# Greasy Helices, Charged Edges: Designing a Nanobody Against a RelE/ParE-Family Toxin

The target is a type II toxin-antitoxin system RelE/ParE family toxin from Chitinophagaceae, the toxin half of a bacterial pair in which an antitoxin normally holds it in check. The site poses a mixed chemical problem. Its helices offer leucine, alanine and valine, which call for nonpolar partners, but glutamates, lysines, an arginine and a histidine lie among them. Next to the helices runs a strand with its own greasy side chains and exposed backbone. A binder has to cover the oil without stranding the charges.

The binder is a nanobody, numbered sequentially along the chain shown. Everything said here about structure or binding is inferred by computation; none of it has been observed in an experiment.

Target sequence: MALEVILKKRFLNKLTKTLAYLEKEWTHEVAVGFLQKIERRLDQLSKQPYLGAPSSKVKNIRAILITKHNKMYYKVMGKYIFILNMYDTRINPSKNPY

Starting nanobody: QVQLVESGGGLVQAGGSLRLSCAASGSTEGASMMGWYRQAPGKQREVVATSALGDLKLYADSVKGRFTISRDNDKNTVDLQMNNLKPEDTADYYCRAVFPVGPDGFSSYWGQGTQVTVSS

Folding the sequences together gives this model.
Amino acid sequence: MALEVILKKRFLNKLTKTLAYLEKEWTHEVAVGFLQKIERRLDQLSKQPYLGAPSSKVKNIRAILITKHNKMYYKVMGKYIFILNMYDTRINPSKNPY
Amino acid sequence: QVQLVESGGGLVQAGGSLRLSCAASGSTEGASMMGWYRQAPGKQREVVATSALGDLKLYADSVKGRFTISRDNDKNTVDLQMNNLKPEDTADYYCRAVFPVGPDGFSSYWGQGTQVTVSS
């Protein structure tokens, strides 16, 4: 049985800004490709919630790669998966709270 | 309780046009994102077109230039104008919308789908 996915506001805002950036500064195809990868990860997690690796910094938080350069961070709580945020894998670790 | 209802599917000959419509009910707030997805037999569901807040519209490469997404935020509707249809566009088409739930979260809602069949 698939869990219900709840997107936190910070995640949704970052996703929207990332898509706009990719469409403007790269190509339309890159932006669409990123969205498709997000959708596949959300579907995958709803069915296999423990697929991502545990965070070393925060209890009960897991991470899964979206692309080589982006991780999505989430928390499993009962029948829900809360998608908390996403971060570029190359950012300064001190700026990544997970 | 958000519900999404699609309409406008059917059988059309290659080169023809269809307009899909999706209406959301059960929310007084506007959707953050609305879009159309499709699933052909034996394939994974794929993005067709998405309308995000602002003027951001994204189209799968296979439909770009032929399909146009439009939405009405006051009515919480999203339409997909499909022109120059091809047999490979045959699929079940699903409306998807993202609405606020609670103070800091958003949930996705899906319609039950509408079948589009494009005959040669």

The starting design is the first running best. Each trial is compared with the running best of its moment.

## CDR2 over the helices

Problem: In trial 1, can CDR2 take K to T at position 57 and L to S at position 58, while CDR3 takes V to I at position 98?

Solution: No; the trio is predicted to bind far more weakly, and the running best stays. The binder's L58 had covered the target's L19, E23, H28 and V32, while K57 and V98 made only slight contacts. The new model settles on no reliable placement, so its contacts cannot be read. Small, polar serine probably suits L58's nonpolar surroundings poorly, but the three replacements are not separated.

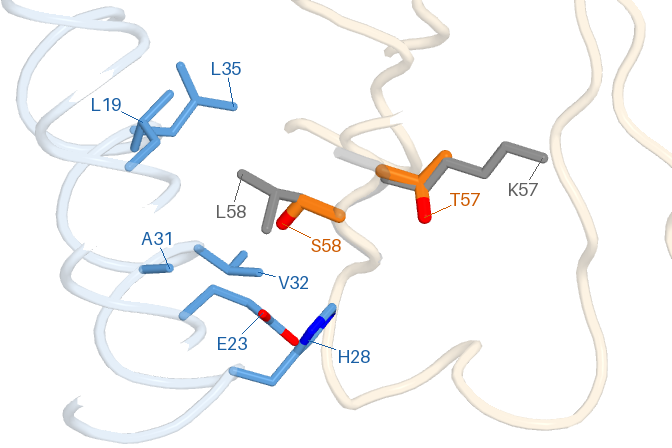
L58S and K57T are laid onto the earlier design's pose near target residues L19, E23, H28, A31, V32 and L35, with old side chains gray, new ones orange and the target's blue. Each close-up shows one of several predicted models, with close polar atoms joined by dashes; some don't hold up in repeat predictions, and the text doesn't count them.

Problem: What if the side chains grow instead? Trial 2 combines T to L at position 50, L to W at position 58 and R to N at position 96.

Solution: This scores far below the running best, which is kept. L50 still touches the target's L35, as T50 did, and W58 keeps L19, H28 and V32 but loses E23. Neighboring L56 loses L19, A20 and E23. In CDR3, R96 had a salt bridge with the target's E39; N96 has no steady contact. Neutral asparagine cannot replace that charge pairing, a likely part of the loss, though not an isolated one.

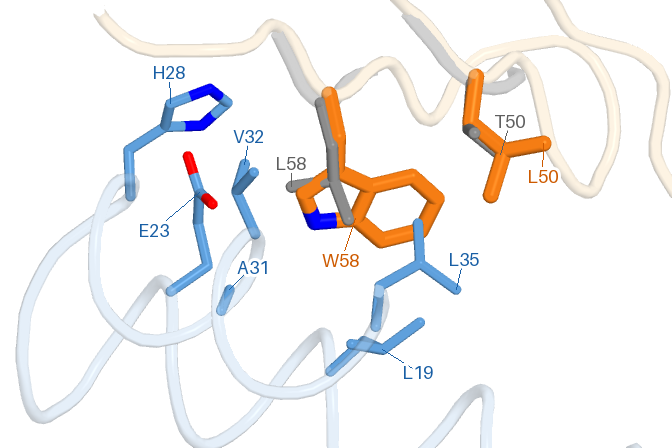
L58W and T50L are shown with target residues L19, E23, H28, A31, V32 and L35.

Problem: Can subtler swaps work? Trial 3 makes L to I at position 56, Y to F at position 59 and D to I at position 104.

Solution: Together they are predicted to diminish binding greatly, and the running best is unchanged. I56 keeps the target's A20 but loses L19 and E23. F59 retains the backbone hydrogen bond to H28. D104, in CDR3, had paired its charge with the target's K8 and shared a backbone hydrogen bond with K9; I104 has only a backbone hydrogen bond to K8. Losing the acid opposite a lysine plausibly hurts, but the shared blame cannot be divided.

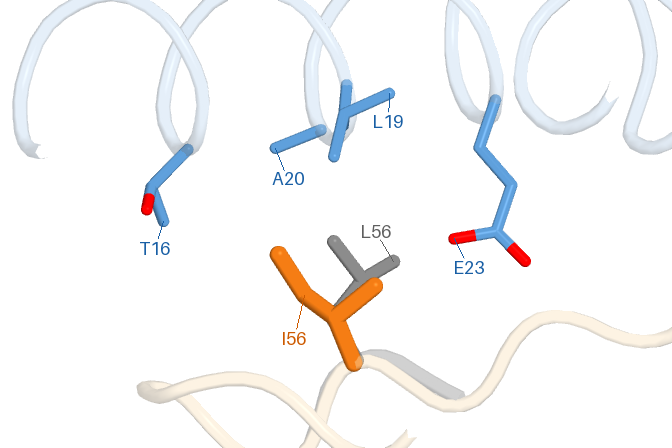
L56I is shown beside target residues T16, L19, A20 and E23.

## D104 by the lysines, Y59 by the histidine

Problem: Does position 104 need a charge, or only a polar group? Trial 4 tests D to Q at position 104 alone.

Solution: Q104 is predicted to bind more weakly, a plain loss, so D104 stays. The backbone hydrogen bond with the target's K9 survives, but the salt bridge with K8 is gone. L58 gains contact with A31, without rescuing the result. Because glutamine is polar but neutral, the missing charge is the likely reason.

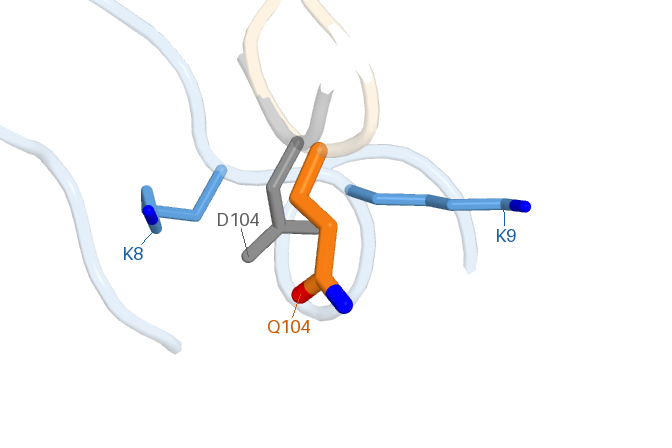
D104Q is shown with target residues K8 and K9.

Problem: Trial 5 returns to CDR2 with T to F at position 50 and Y to M at position 59, adding S to A at position 107 in CDR3. Does the set help?

Solution: It comes out level with the running best and is not carried forward. F50 touches L19 as well as L35, and M59 keeps the backbone hydrogen bond to H28. A107 makes the same slight strand contacts as S107. Elsewhere, M33 gains L12 and L58 gains A31, while L56 loses E23 and V101 loses I6. The mixed gains and losses may offset one another.

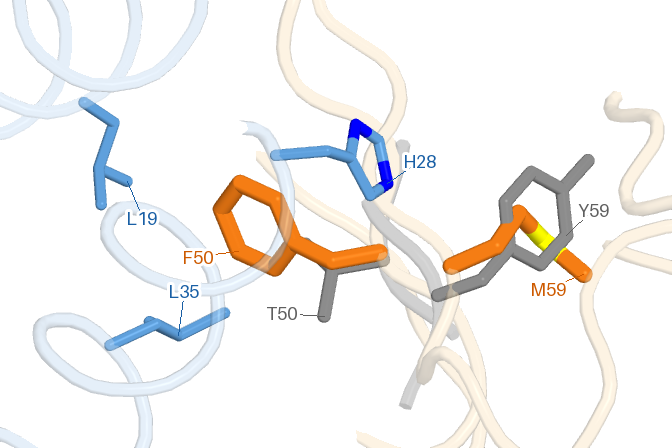
T50F and Y59M are shown with target residues L19, H28 and L35.

Problem: Would a larger aromatic ring do more beside the histidine? Trial 6 makes Y to W at position 59.

Solution: Hardly any change is predicted, and Y59 remains in the running best. W59 keeps the backbone hydrogen bond to the target's H28 and adds side-chain contact with it, but the binder's K64 loses its own contact there. One contact seems to replace another.

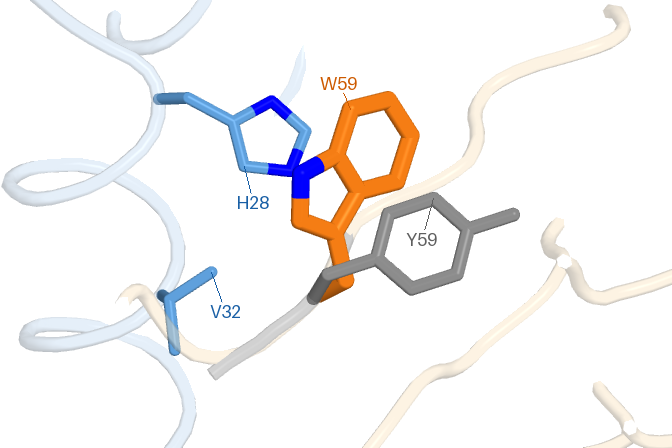
Y59W is shown with target residues H28 and V32.

Problem: If position 104 holds a smaller polar residue, is that enough? Trial 7 makes D to S at position 104.

Solution: S104 scores far below the running best, and D104 is retained. A hydrogen bond to K8 takes the place of the salt bridge, and the backbone bond with K9 disappears. L58 again picks up A31. Serine's lack of charge fits the loss, as it did for glutamine.

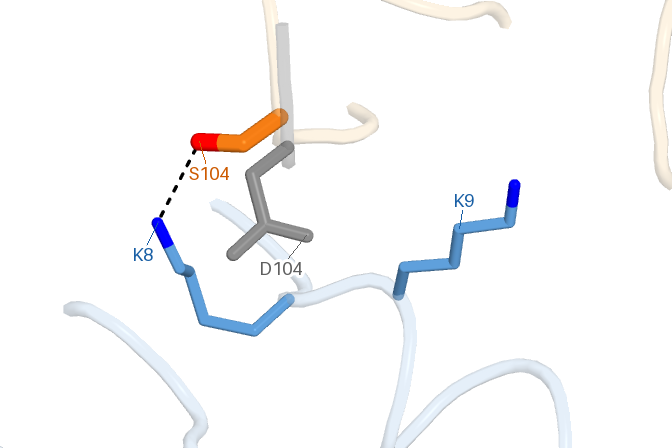
D104S is shown with target residues K8 and K9.

## Across CDR2 and its flanks

Problem: Can flexible methionine stand in for leucine? Trial 8 makes L to M at position 58, with S to D at position 32 in CDR1 and R to K at position 96 in CDR3.

Solution: The trio is predicted to bind about as well as the running best, which does not change. M58 keeps L19 and H28, gives up E23 and V32, and reaches A31 and L35. K96 preserves the salt bridge with the target's E39, as expected of another positive side chain. D32 now touches L12. Nonpolar methionine appears compatible with this patch, although the combination could hide small opposing effects.

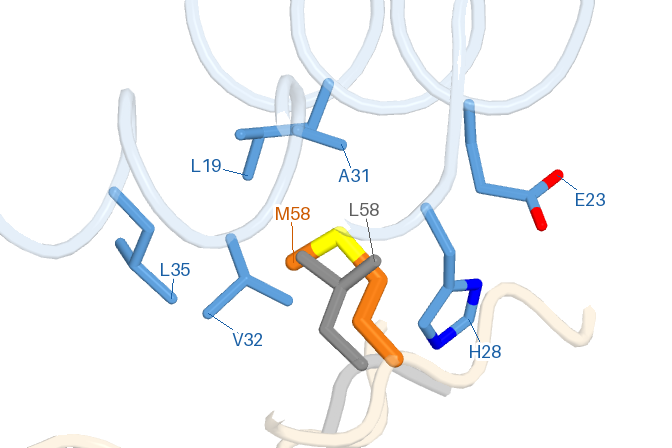
L58M is shown with target residues L19, E23, H28, A31, V32 and L35.

Problem: What happens with Y to T at position 59, R to S at position 96 and V to P at position 101, combined in trial 9?

Solution: Predicted binding falls far, leaving the running best in place. Before, Y59 made its backbone hydrogen bond to H28, R96 paired with E39, and V101 touched I6. The new model gives no dependable view of any of these sites. Serine's lack of positive charge may contribute, but the contacts cannot settle the cause.

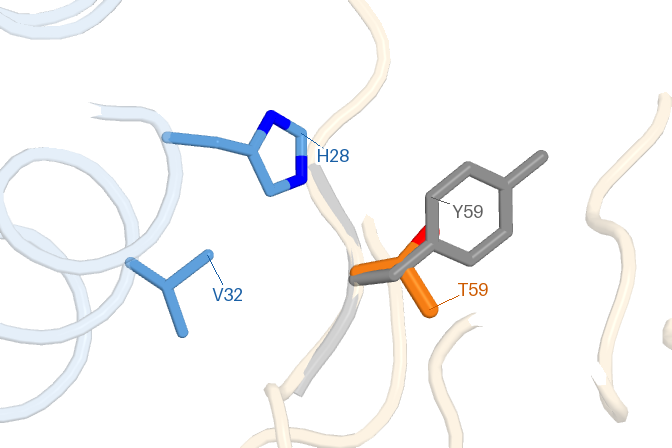
Y59T is shown with target residues H28 and V32.

Problem: Trial 10 makes L to W at position 58 on its own. Can the patch take the big aromatic?

Solution: W58 is predicted to bind far more weakly, so L58 stays. L58's contacts with L19, E23, H28 and V32 have no trustworthy counterpart in the new model. Tryptophan's bulk is a reasonable suspect, but no contact confirms it.

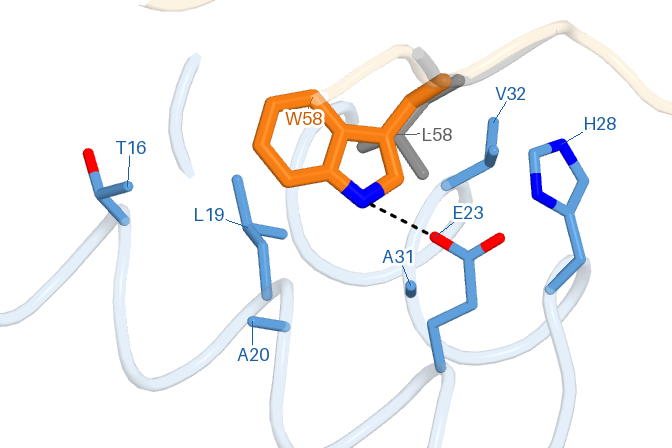
L58W is shown with target residues T16, L19, A20, E23, H28, A31 and V32.

Problem: Trial 11 changes three CDR2 positions: T to P at 50, L to H at 56 and Y to V at 59. Does the loop tolerate them?

Solution: The set scores far below the running best and is set aside. P50 still meets L35, and V59 keeps the backbone hydrogen bond to H28. H56, however, has no steady contact where L56 had covered L19, A20 and E23. L58 also loses L19 and K64 loses H28, while R96 gains side-chain packing against E39. Polar histidine is probably a poor match for the greasy part of this patch, though its share is not isolated.

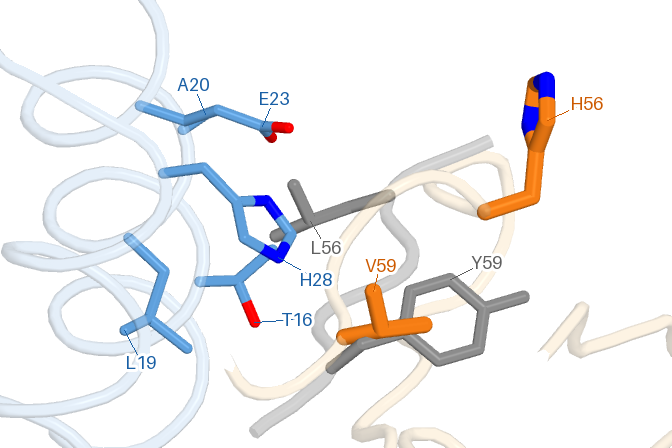
L56H and Y59V are shown with target residues T16, L19, A20, E23 and H28.

## The CDR3 tip and the L58 site

Problem: Glycine has no side chain to offer. What does G to L at position 105 do in trial 12?

Solution: It is predicted to boost binding plainly, and L105 enters the running best. G105 had only slight contact with I6 and L7; L105 covers the target's I6, K8 and F82. D104 also gains packing against K9, while V101 loses I6. The added nonpolar surface beside I6 and F82 likely accounts for the gain.

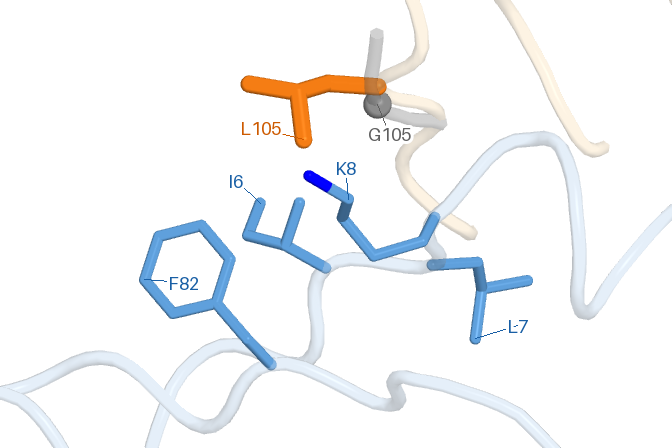
G105L is shown with target residues I6, L7, K8 and F82.

Problem: With L105 in place, can position 58 carry an acid? Trial 13 makes L to D there.

Solution: D58 is predicted to weaken binding greatly, so the running best keeps L58. The leucine covered L19, E23, H28, A31 and V32. The aspartate makes a hydrogen bond to H28 but sits near E23, another negative charge, and K64 loses H28. Charge repulsion and lost nonpolar cover together offer a likely explanation.

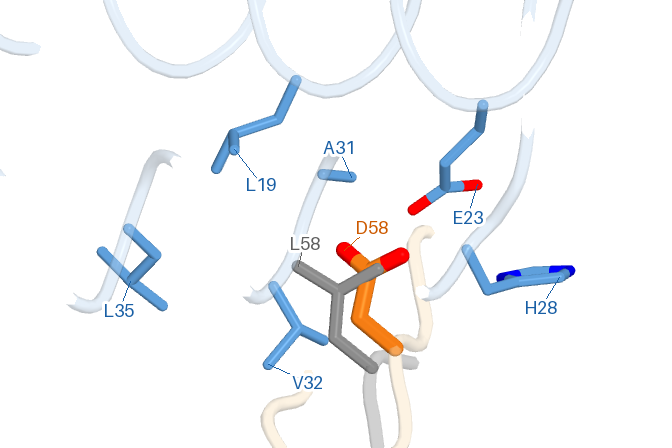
L58D is shown with target residues L19, E23, H28, A31, V32 and L35.

## The far end of CDR3

Problem: Does adding a hydroxyl to an aromatic ring matter? Trial 14 makes F to Y at position 106.

Solution: The two score about the same, and F106 stays for now. Y106 keeps the backbone hydrogen bond with the target's L7 and the packing against K9 and L12. With every listed contact preserved, a level result is unsurprising.

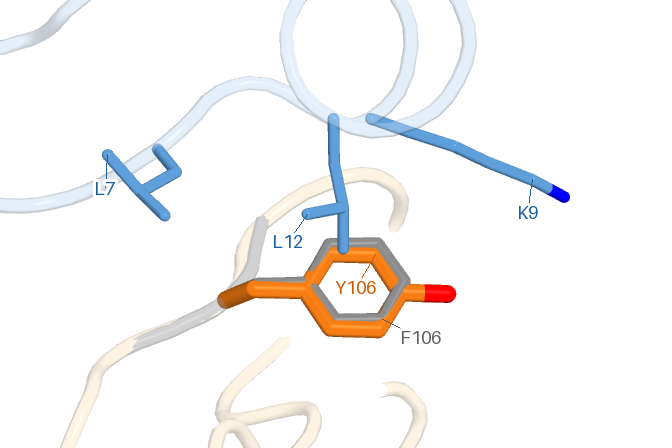
F106Y is shown with target residues L7, K9 and L12.

Problem: Trial 15 pairs that same F to Y at position 106 with V to I at 101 and S to I at 108. Is there more to gain here?

Solution: The trio is predicted to bind more tightly, a plain improvement, and all three replacements join L105 in the running best. I101 touches I6, where V101 had no steady contact, and I108 covers L7, where S108 had only grazed V5. Y106 repeats its earlier contacts. D104 loses packing against K9, and L105 loses K8. Since Y106 alone made little difference, the added nonpolar surface of one or both isoleucines is the likelier source.

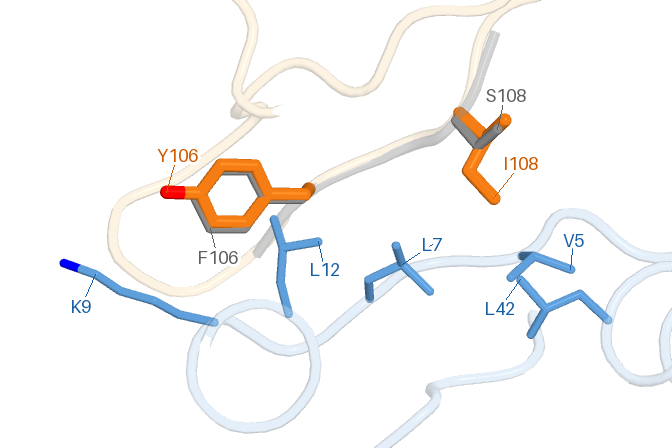
F106Y and S108I are shown with target residues V5, L7, K9, L12 and L42.

Problem: Can this new arrangement take R to K at position 96, Y to M at 106 and I to D at 108, as in trial 16?

Solution: It is predicted to bind more weakly, a plain loss, and the running best holds. K96 keeps the salt bridge with E39, and M106 keeps its predecessor's contacts with L7, K9 and L12. M33 gains L12. D108, however, gives up I108's cover of L7 and places a negative charge near the target's E39. That repulsion is a plausible cause, though the trio does not prove it.

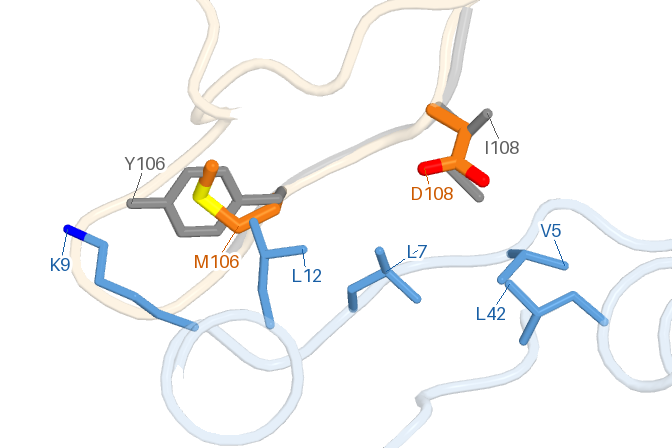
Y106M and I108D are shown with target residues V5, L7, K9, L12 and L42.

The overall best is therefore the design from trial 15, carrying V101I, G105L, F106Y and S108I. It is predicted to bind far more tightly than the starting design.

Final nanobody: QVQLVESGGGLVQAGGSLRLSCAASGSTEGASMMGWYRQAPGKQREVVATSALGDLKLYADSVKGRFTISRDNDKNTVDLQMNNLKPEDTADYYCRAVFPIGPDLYSIYWGQGTQVTVSS

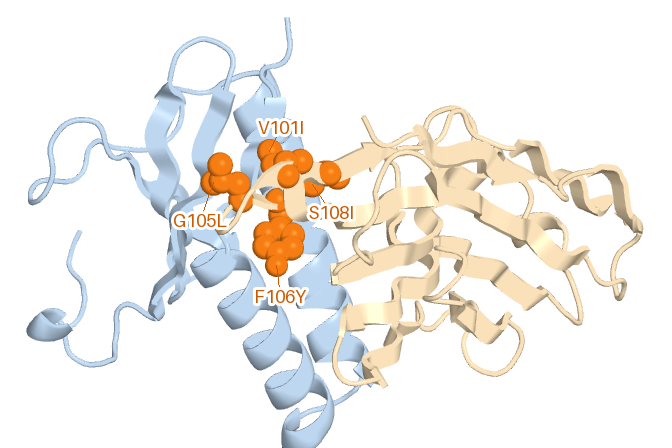
The whole final complex shows the target in pale blue and the binder in pale orange, with side chains that differ from the start as orange spheres.

## What this target wants from a binder

The predictions favor a nonpolar, unbranched-at-the-ring-scale fit at position 58: leucine works, methionine is tolerated within a trio, and tryptophan or aspartate alone costs a great deal. Position 56 also seems to want leucine over L19, A20 and E23, but isoleucine and histidine were tried only in company.

At position 104, the evidence favors aspartate near K8 and K9; neutral glutamine and serine each lose on their own. Those tests predate the CDR3 changes, and the final model shows only the backbone hydrogen bond with K9, so the acid's present role is less certain. At position 96, a positive side chain facing E39 looks sensible: lysine keeps the salt bridge, while asparagine and serine appear only in losing groups.

The strand rewards nonpolar cover. Leucine at 105 has the clearest support, reaching I6 and F82; isoleucines at 101 and 108 look helpful together. Position 106 accepts phenylalanine or tyrosine. Position 59 accepts tryptophan, perhaps because its listed hydrogen bond comes from the backbone. The main things to avoid are acids near E23 or E39, and polar replacements where leucine covers the helices.